Mutations in a minibinder against a MaoC-like domain-containing protein

A phenylalanine in a loop of the target, a MaoC-like domain-containing protein from Chloroflexota, meets both the first and second helices of a 70-residue minibinder. All structures and binding outcomes here are predicted, and none is measured.

Target sequence: MEYLEDQEEKRIQALEPGDKFTTRWGTMSEGMIDSFVRLLGLDHPLFLSDEYAKKLGFKSRVSTGILTFGYMMGLLYKAGLLRDGIYMGTDKCTHRLPVFPGDMIRGEIELLDKRVTSKGDRIVVHYHWQVRNQNDEIVSDGINTCMFPATW

Starting binder sequence: PDLVEEIVENSKALAKYFKKYNPDATPEEIADRVLTYVAIMRGMPPSALFEQIKDDKKRFVKKIDEVLKQ

Here is the predicted structure of the unmutated complex.
Amino acid sequence: MEYLEDQEEKRIQALEPGDKFTTRWGTMSEGMIDSFVRLLGLDHPLFLSDEYAKKLGFKSRVSTGILTFGYMMGLLYKAGLLRDGIYMGTDKCTHRLPVFPGDMIRGEIELLDKRVTSKGDRIVVHYHWQVRNQNDEIVSDGINTCMFPATW
Amino acid sequence: PDLVEEIVENSKALAKYFKKYNPDATPEEIADRVLTYVAIMRGMPPSALFEQIKDDKKRFVKKIDEVLKQ
Repeated sequence: MEYLEDQEEKRIQALEPGDKFTTRWGTMSEGMIDSFVRLLGLDHPLFLSDEYAKKLGFKSRVSTGILTFGYMMGLLYKAGLLRDGIYMGTDKCTHRLPVFPGDMIRGEIELLDKRVTSKGDRIVVHYHWQVRNQNDEIVSDGINTCMFPATW
Repeated sequence: PDLVEEIVENSKALAKYFKKYNPDATPEEIADRVLTYVAIMRGMPPSALFEQIKDDKKRFVKKIDEVLKQ
């Protein structure tokens, strides 16, 4: 696992439909989960208590799918992929497997389509994204819609 | 698709996770844990989801069992 390498910067405007992009790895830390849960008031014991989670059959407490998605967006942002973009929404977001404290995740995207607006000054893109863990398992996936300047 | 098929399709990896880390669990026990997790993730009480699926519970358990045998 080569998670300490420098990420090549890449803008989404440079991609064509069918092109793929993969982020570097990020670690889902205990502190990240604690901070996110407390900030948003998502304080169900499943997210905070190993004891509670073990009774449900998990090895430990789990991160929320919302945090997994947000972290994936951050990894794309650090790669420059989302620079100057306006996130418009997500469709078909599915959380398939929990992410545990200490897990590594990365985002993998495929550009689905790209269209120029009627004024010609912006592009609207749809991309499929998948979040994978250190075991190469898909933990979440969905489709994002974003708008970017046509010139960059 | 209907509720059972939606949950099963989205929970295959979770069901296998529960079997791996709880090898003595029955398919019904795993199905209940899947439903409980799904309810929590949807911000609803588990009892509400169990009520929605109650008339299809046997079918749900059977589909979970099929996933575990893959």

Every mutation is in the binder, and each variant is made from and compared with the template, the best design so far.

The first variant has glutamate in place of Arg33, a helix 2 residue that rests on target Leu56. Set against the template, its predicted binding is far inferior. No reliable bound arrangement emerges. Arginine's long hydrocarbon stem probably suits the leucine better than a shorter, acidic side chain does.

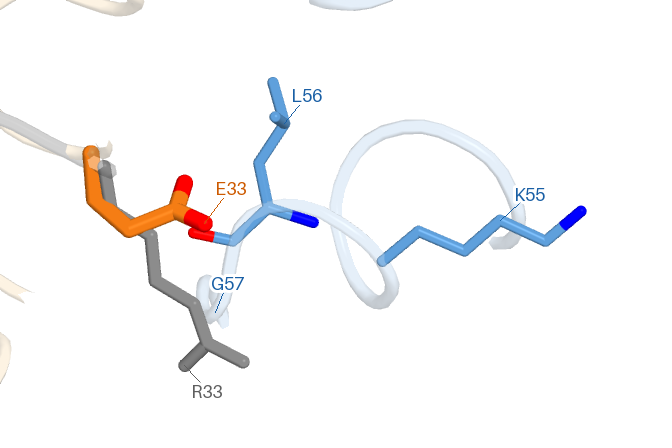
Glutamate in place of Arg33 near target Lys55, Leu56 and Gly57, with the old side chain gray, the new one orange and target residues blue. Here and below, any dashes link polar atoms that lie close in one sampled model; some don't hold up in repeat predictions, and the text doesn't count them.

In helix 1, Tyr17 lies against target Phe58 and Phe100 and hydrogen-bonds to the Lys59 backbone. Glutamate in its place leaves the predicted hold on the target looser. Glu17 only grazes target Leu97 and Phe100, suggesting that the lost ring packing and hydrogen bond are useful.

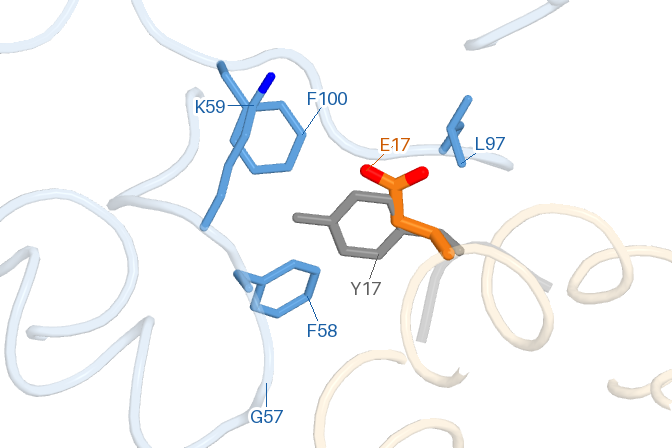
Glutamate in place of Tyr17, with target Phe58, Lys59, Leu97 and Phe100.

The next variant has aspartate in place of Asn10, leucine in place of Phe18 and phenylalanine in place of Arg33. On the target, Asn10 touches Thr94, Phe18 touches Gly57 and Phe58, and Arg33 touches Leu56. The computed verdict is improved binding, and all three mutations enter the template. Each new residue keeps the same partners. A nonpolar ring may suit Leu56, but no single mutation can be credited.

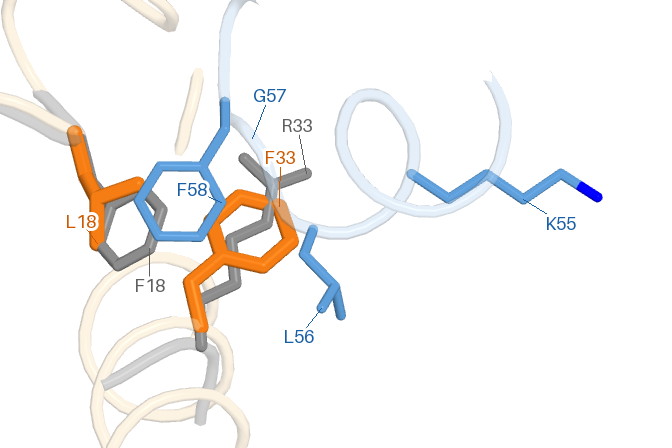
Leucine in place of Phe18 and phenylalanine in place of Arg33, with target Leu56, Gly57 and Phe58.

Lysine in place of Asp10 and glutamine in place of Leu14 alter helix 1 where it meets target Thr94 and Phe58, respectively. Compared with the template, modelled binding is far inferior. The binder has no dependable placement, and the charge reversal, the added polarity beside Phe58 or both could be responsible.

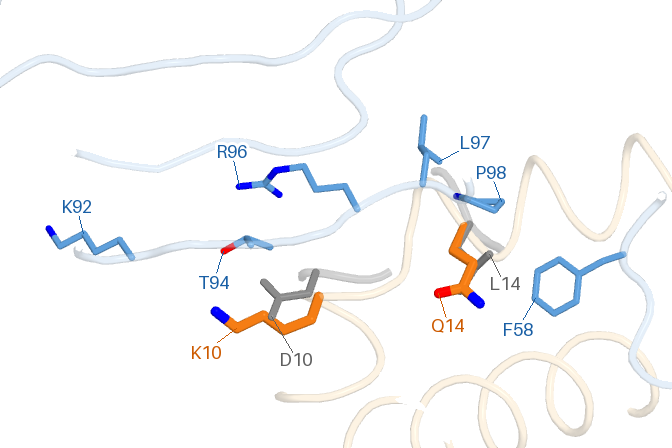
Lysine in place of Asp10 and glutamine in place of Leu14, with target Phe58, Thr94 and Arg96.

Another variant combines tyrosine in place of Leu18, serine in place of Thr36 and phenylalanine in place of Ile40. On the target, Leu18 contacts Gly57 and Phe58, Thr36 contacts Leu56, and Ile40 sits against His44, Leu46 and Phe47. The mutations leave the expected hold much looser. No credible complex is available to explain why, although the larger rings may crowd the interface.

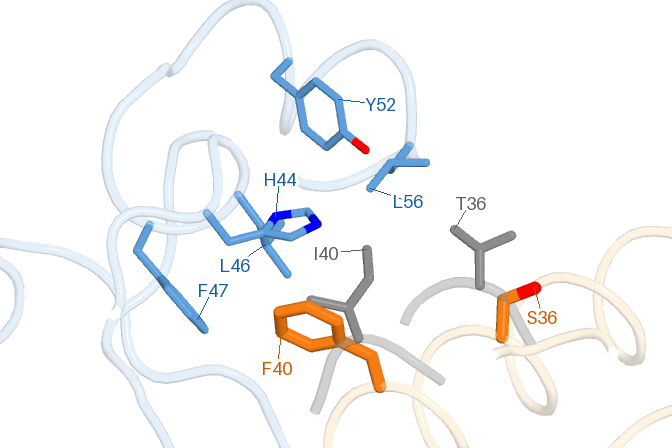
Serine in place of Thr36 and phenylalanine in place of Ile40, with target His44, Leu46, Phe47 and Leu56.

Glutamate in place of Ile40 and phenylalanine in place of Met41 change neighbors in helix 2. Both original residues touch target Phe47, and Ile40 also touches His44 and Leu46. The predicted verdict is greatly worsened binding, with no trustworthy docked position. Charge on a largely nonpolar patch is a plausible cause, as is the rigid ring at position 41.

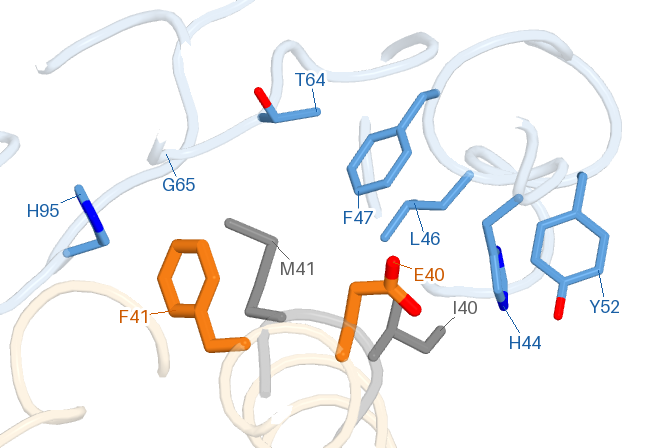
Glutamate in place of Ile40 and phenylalanine in place of Met41, with target His44, Leu46, Phe47 and His95.

Serine in place of Thr36, which touches target Leu56, is paired with phenylalanine in place of Tyr37, which touches target Leu46 and Phe58. Against the template, predicted binding is superior, and both mutations are carried forward. Ser36 stays on Leu56, while Phe37 meets target Phe58, Leu97 and Pro98. Losing the hydroxyl may let the ring settle among these nonpolar residues, though serine's share is unresolved.

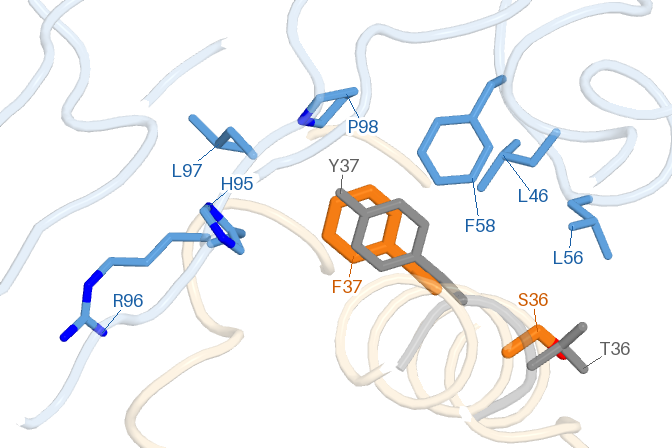
Serine in place of Thr36 and phenylalanine in place of Tyr37, with target Leu56, Phe58, Leu97 and Pro98.

Binder Leu14 rests on target Phe58, and Met41 on target Phe47 and His95. Methionine in place of Leu14 with histidine in place of Met41 leaves the modelled hold looser. Met14 additionally reaches target Arg96, Leu97 and Pro98, with a hydrogen bond between its backbone and that of Arg96. His41 keeps the old partners and hydrogen-bonds to the target Gly65 backbone. Binder Tyr17 and Phe37 gain packing, but Tyr17 loses its bond to target Lys59. That loss, or the cost of burying histidine, may outweigh the gains.

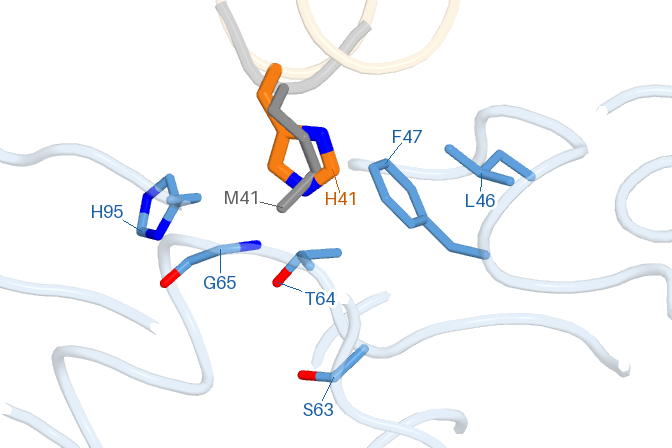
Histidine in place of Met41, with target Phe47, Gly65 and His95.

Glutamine in place of Lys69 changes a helix 4 residue with no lasting target contact. The computed verdict is essentially steady binding, and the template stands. Gln69 also stays off the target, which probably explains the indifference.

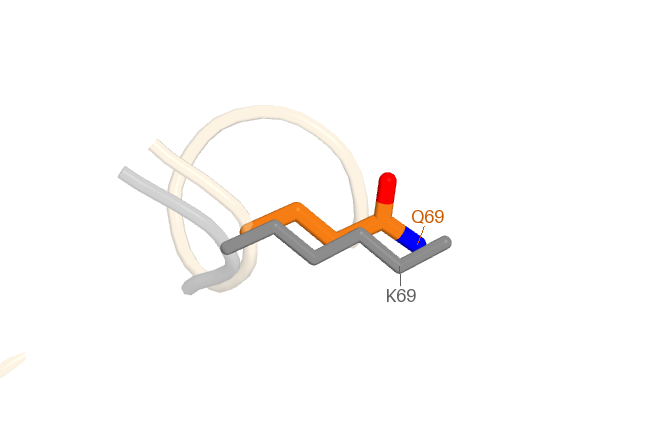
Glutamine in place of Lys69, with no target residue near enough to draw.

The next variant carries histidine in place of both Tyr17 and Tyr21, and methionine in place of Ile40. On the target, Tyr17 engages Phe58, Lys59 and Phe100, Tyr21 brushes Gly57, and Ile40 covers His44, Leu46 and Phe47. Beside the template, its predicted binding is far inferior. The complex is too uncertain to interpret, though the earlier Tyr17 result makes that mutation a suspect.

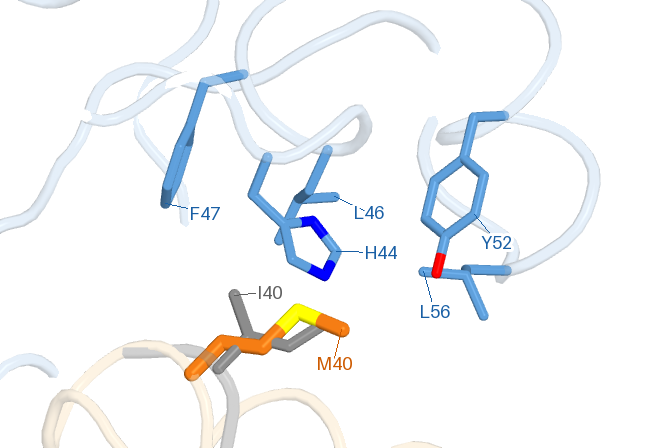
Methionine in place of Ile40, with target His44, Leu46 and Phe47.

Tyr21 ends helix 1 and only skims target Gly57. Glutamate in its place leaves the predicted hold tighter and joins the template. Glu21 lies against target Lys59, where opposite charges may help, although no salt bridge is seen.

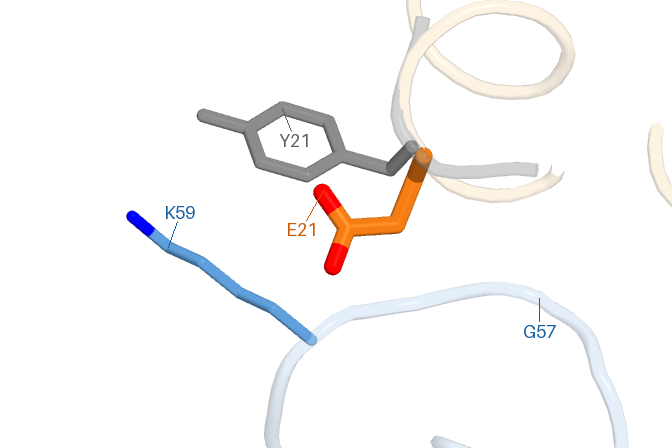
Glutamate in place of Tyr21, with target Gly57 and Lys59.

Glutamine in place of Phe37, which contacts target Phe58 and Pro98, accompanies phenylalanine in place of Ile40, which contacts target His44, Leu46 and Phe47. The modelled verdict is greatly worsened binding. Gln37 loses Pro98 and Phe40 loses Phe47. Binder Ser36 and Met41 part from target Leu56 and Phe47, respectively, and a salt bridge that the template now has between Asp10 and target Arg96 disappears. Such scattered losses suggest that the binder sits differently.

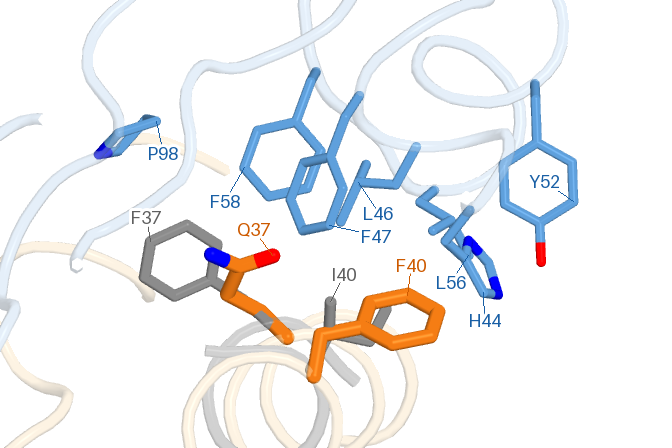
Glutamine in place of Phe37 and phenylalanine in place of Ile40, with target Leu46, Phe47, Phe58 and Pro98.

Phenylalanine in place of Ile40 is then tested alone, at the same patch of target His44, Leu46 and Phe47. Set against the template, its computed binding is inferior. The ring trades Phe47 for target Leu56, apparently fitting less well than branched isoleucine. The drop is smaller than in the preceding variant, implying that Gln37 adds harm there.

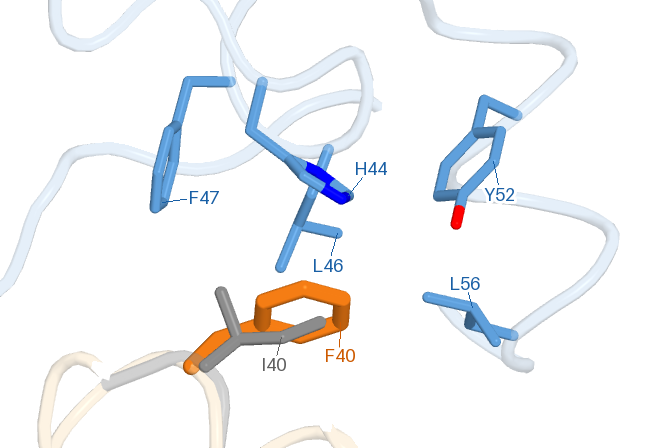
Phenylalanine in place of Ile40, with target His44, Leu46, Phe47 and Leu56.

Methionine in place of Phe33, which lies over target Leu56 and Gly57, leaves the expected hold about as it was. Met33 keeps both partners, so nonpolar coverage seems to matter more than aromaticity. The template retains Phe33.

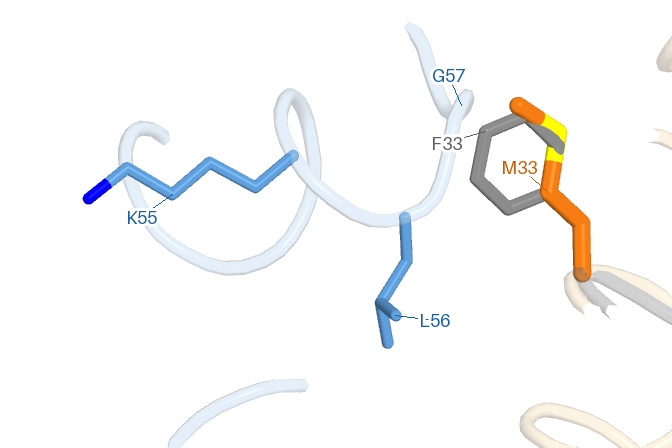
Methionine in place of Phe33, with target Lys55, Leu56 and Gly57.

Arginine in place of Leu14 changes a side chain that rests on target Phe58. The predicted verdict is greatly worsened binding. Arg14 leaves Phe58 and hydrogen-bonds to the target backbone at His95 and, through its own backbone, at Arg96. Binder Ala13, Tyr17 and Phe37 gain contacts, but Asp10 loses target Thr94 and Arg96, and Ser36 loses target Leu56. The new bonds apparently cannot repay the lost packing and salt bridge.

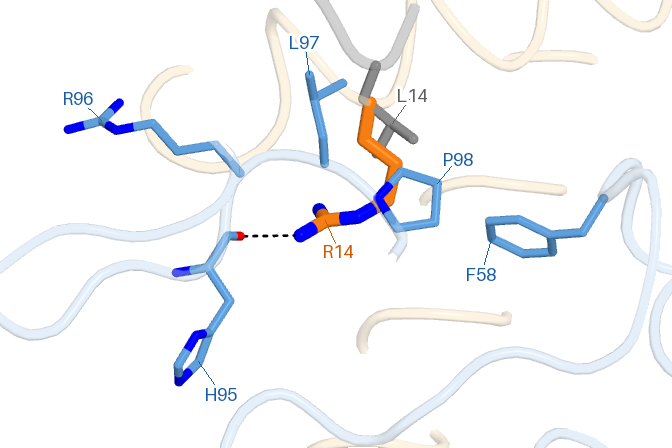
Arginine in place of Leu14, with target Phe58, His95 and Arg96.

Aspartate in place of Glu9 shortens a helix 1 residue that just reaches target Arg96. Its predicted binding is practically indistinguishable from that of the template, which is kept. Asp9 preserves the charge and the glancing contact, consistent with a peripheral role.

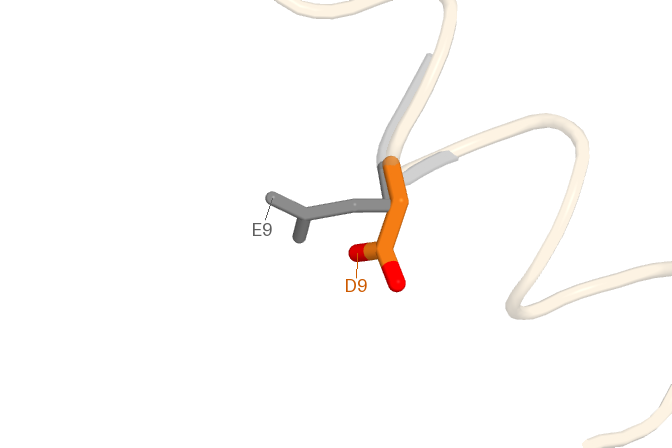
Aspartate in place of Glu9, with no target residue near enough to draw.

Another variant has tyrosine in place of Glu9, serine in place of Leu14 and leucine in place of Phe37. On the target, Glu9 grazes Arg96, Leu14 meets Phe58, and Phe37 meets Phe58 and Pro98. The mutations leave the modelled hold much looser, with no convincing bound structure. Shrinking the side chains around Phe58 is a likely cause, but the effects cannot be separated.

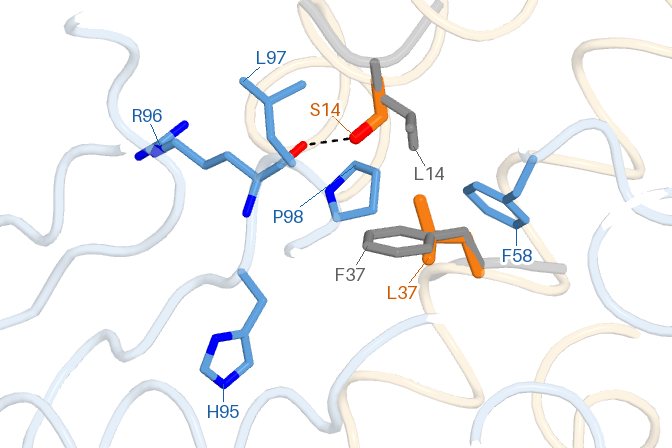
Serine in place of Leu14 and leucine in place of Phe37, with target Phe58, Leu97 and Pro98.

The best design overall carries Asp10, Leu18, Glu21, Phe33, Ser36 and Phe37. Its interface is modelled with confidence, and its predicted binding is far better than that of the starting binder.

Final binder sequence: PDLVEEIVEDSKALAKYLKKENPDATPEEIADFVLSFVAIMRGMPPSALFEQIKDDKKRFVKKIDEVLKQ

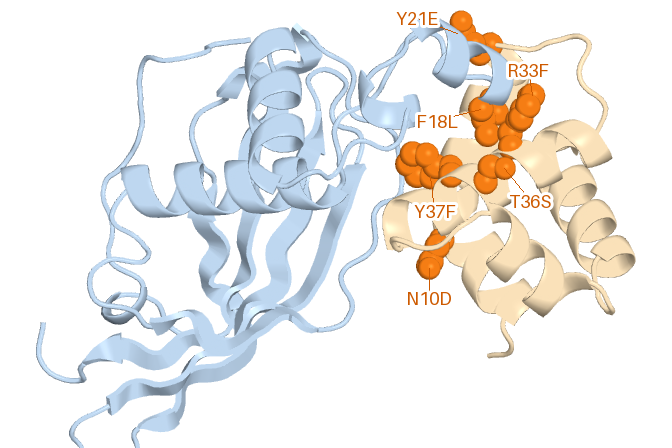
The final complex, with the target pale blue, the binder pale orange and side chains that differ from the start as orange spheres.

The predictions favor a mostly nonpolar binder face around target Phe58, built from leucines at positions 14 and 18, phenylalanine at 37 and a tyrosine at 17 that also bonds to the target Lys59 backbone. Along helix 2, they favor isoleucine at 40 against target His44, Leu46 and Phe47, and phenylalanine or methionine at 33 over target Leu56. Ser36 and Met41 complete this face, although they, like Leu18, are never tested alone. At the edges, binder Asp10 and Glu21 place acidic groups by target Arg96 and Lys59, and binder Asn22 bonds to the target Gly57 backbone.

The predictions disfavor arginine at binder position 14, glutamate at 17 or 33, phenylalanine at 40 and probably glutamine at 37. They also caution against gaining new hydrogen bonds at the expense of established contacts.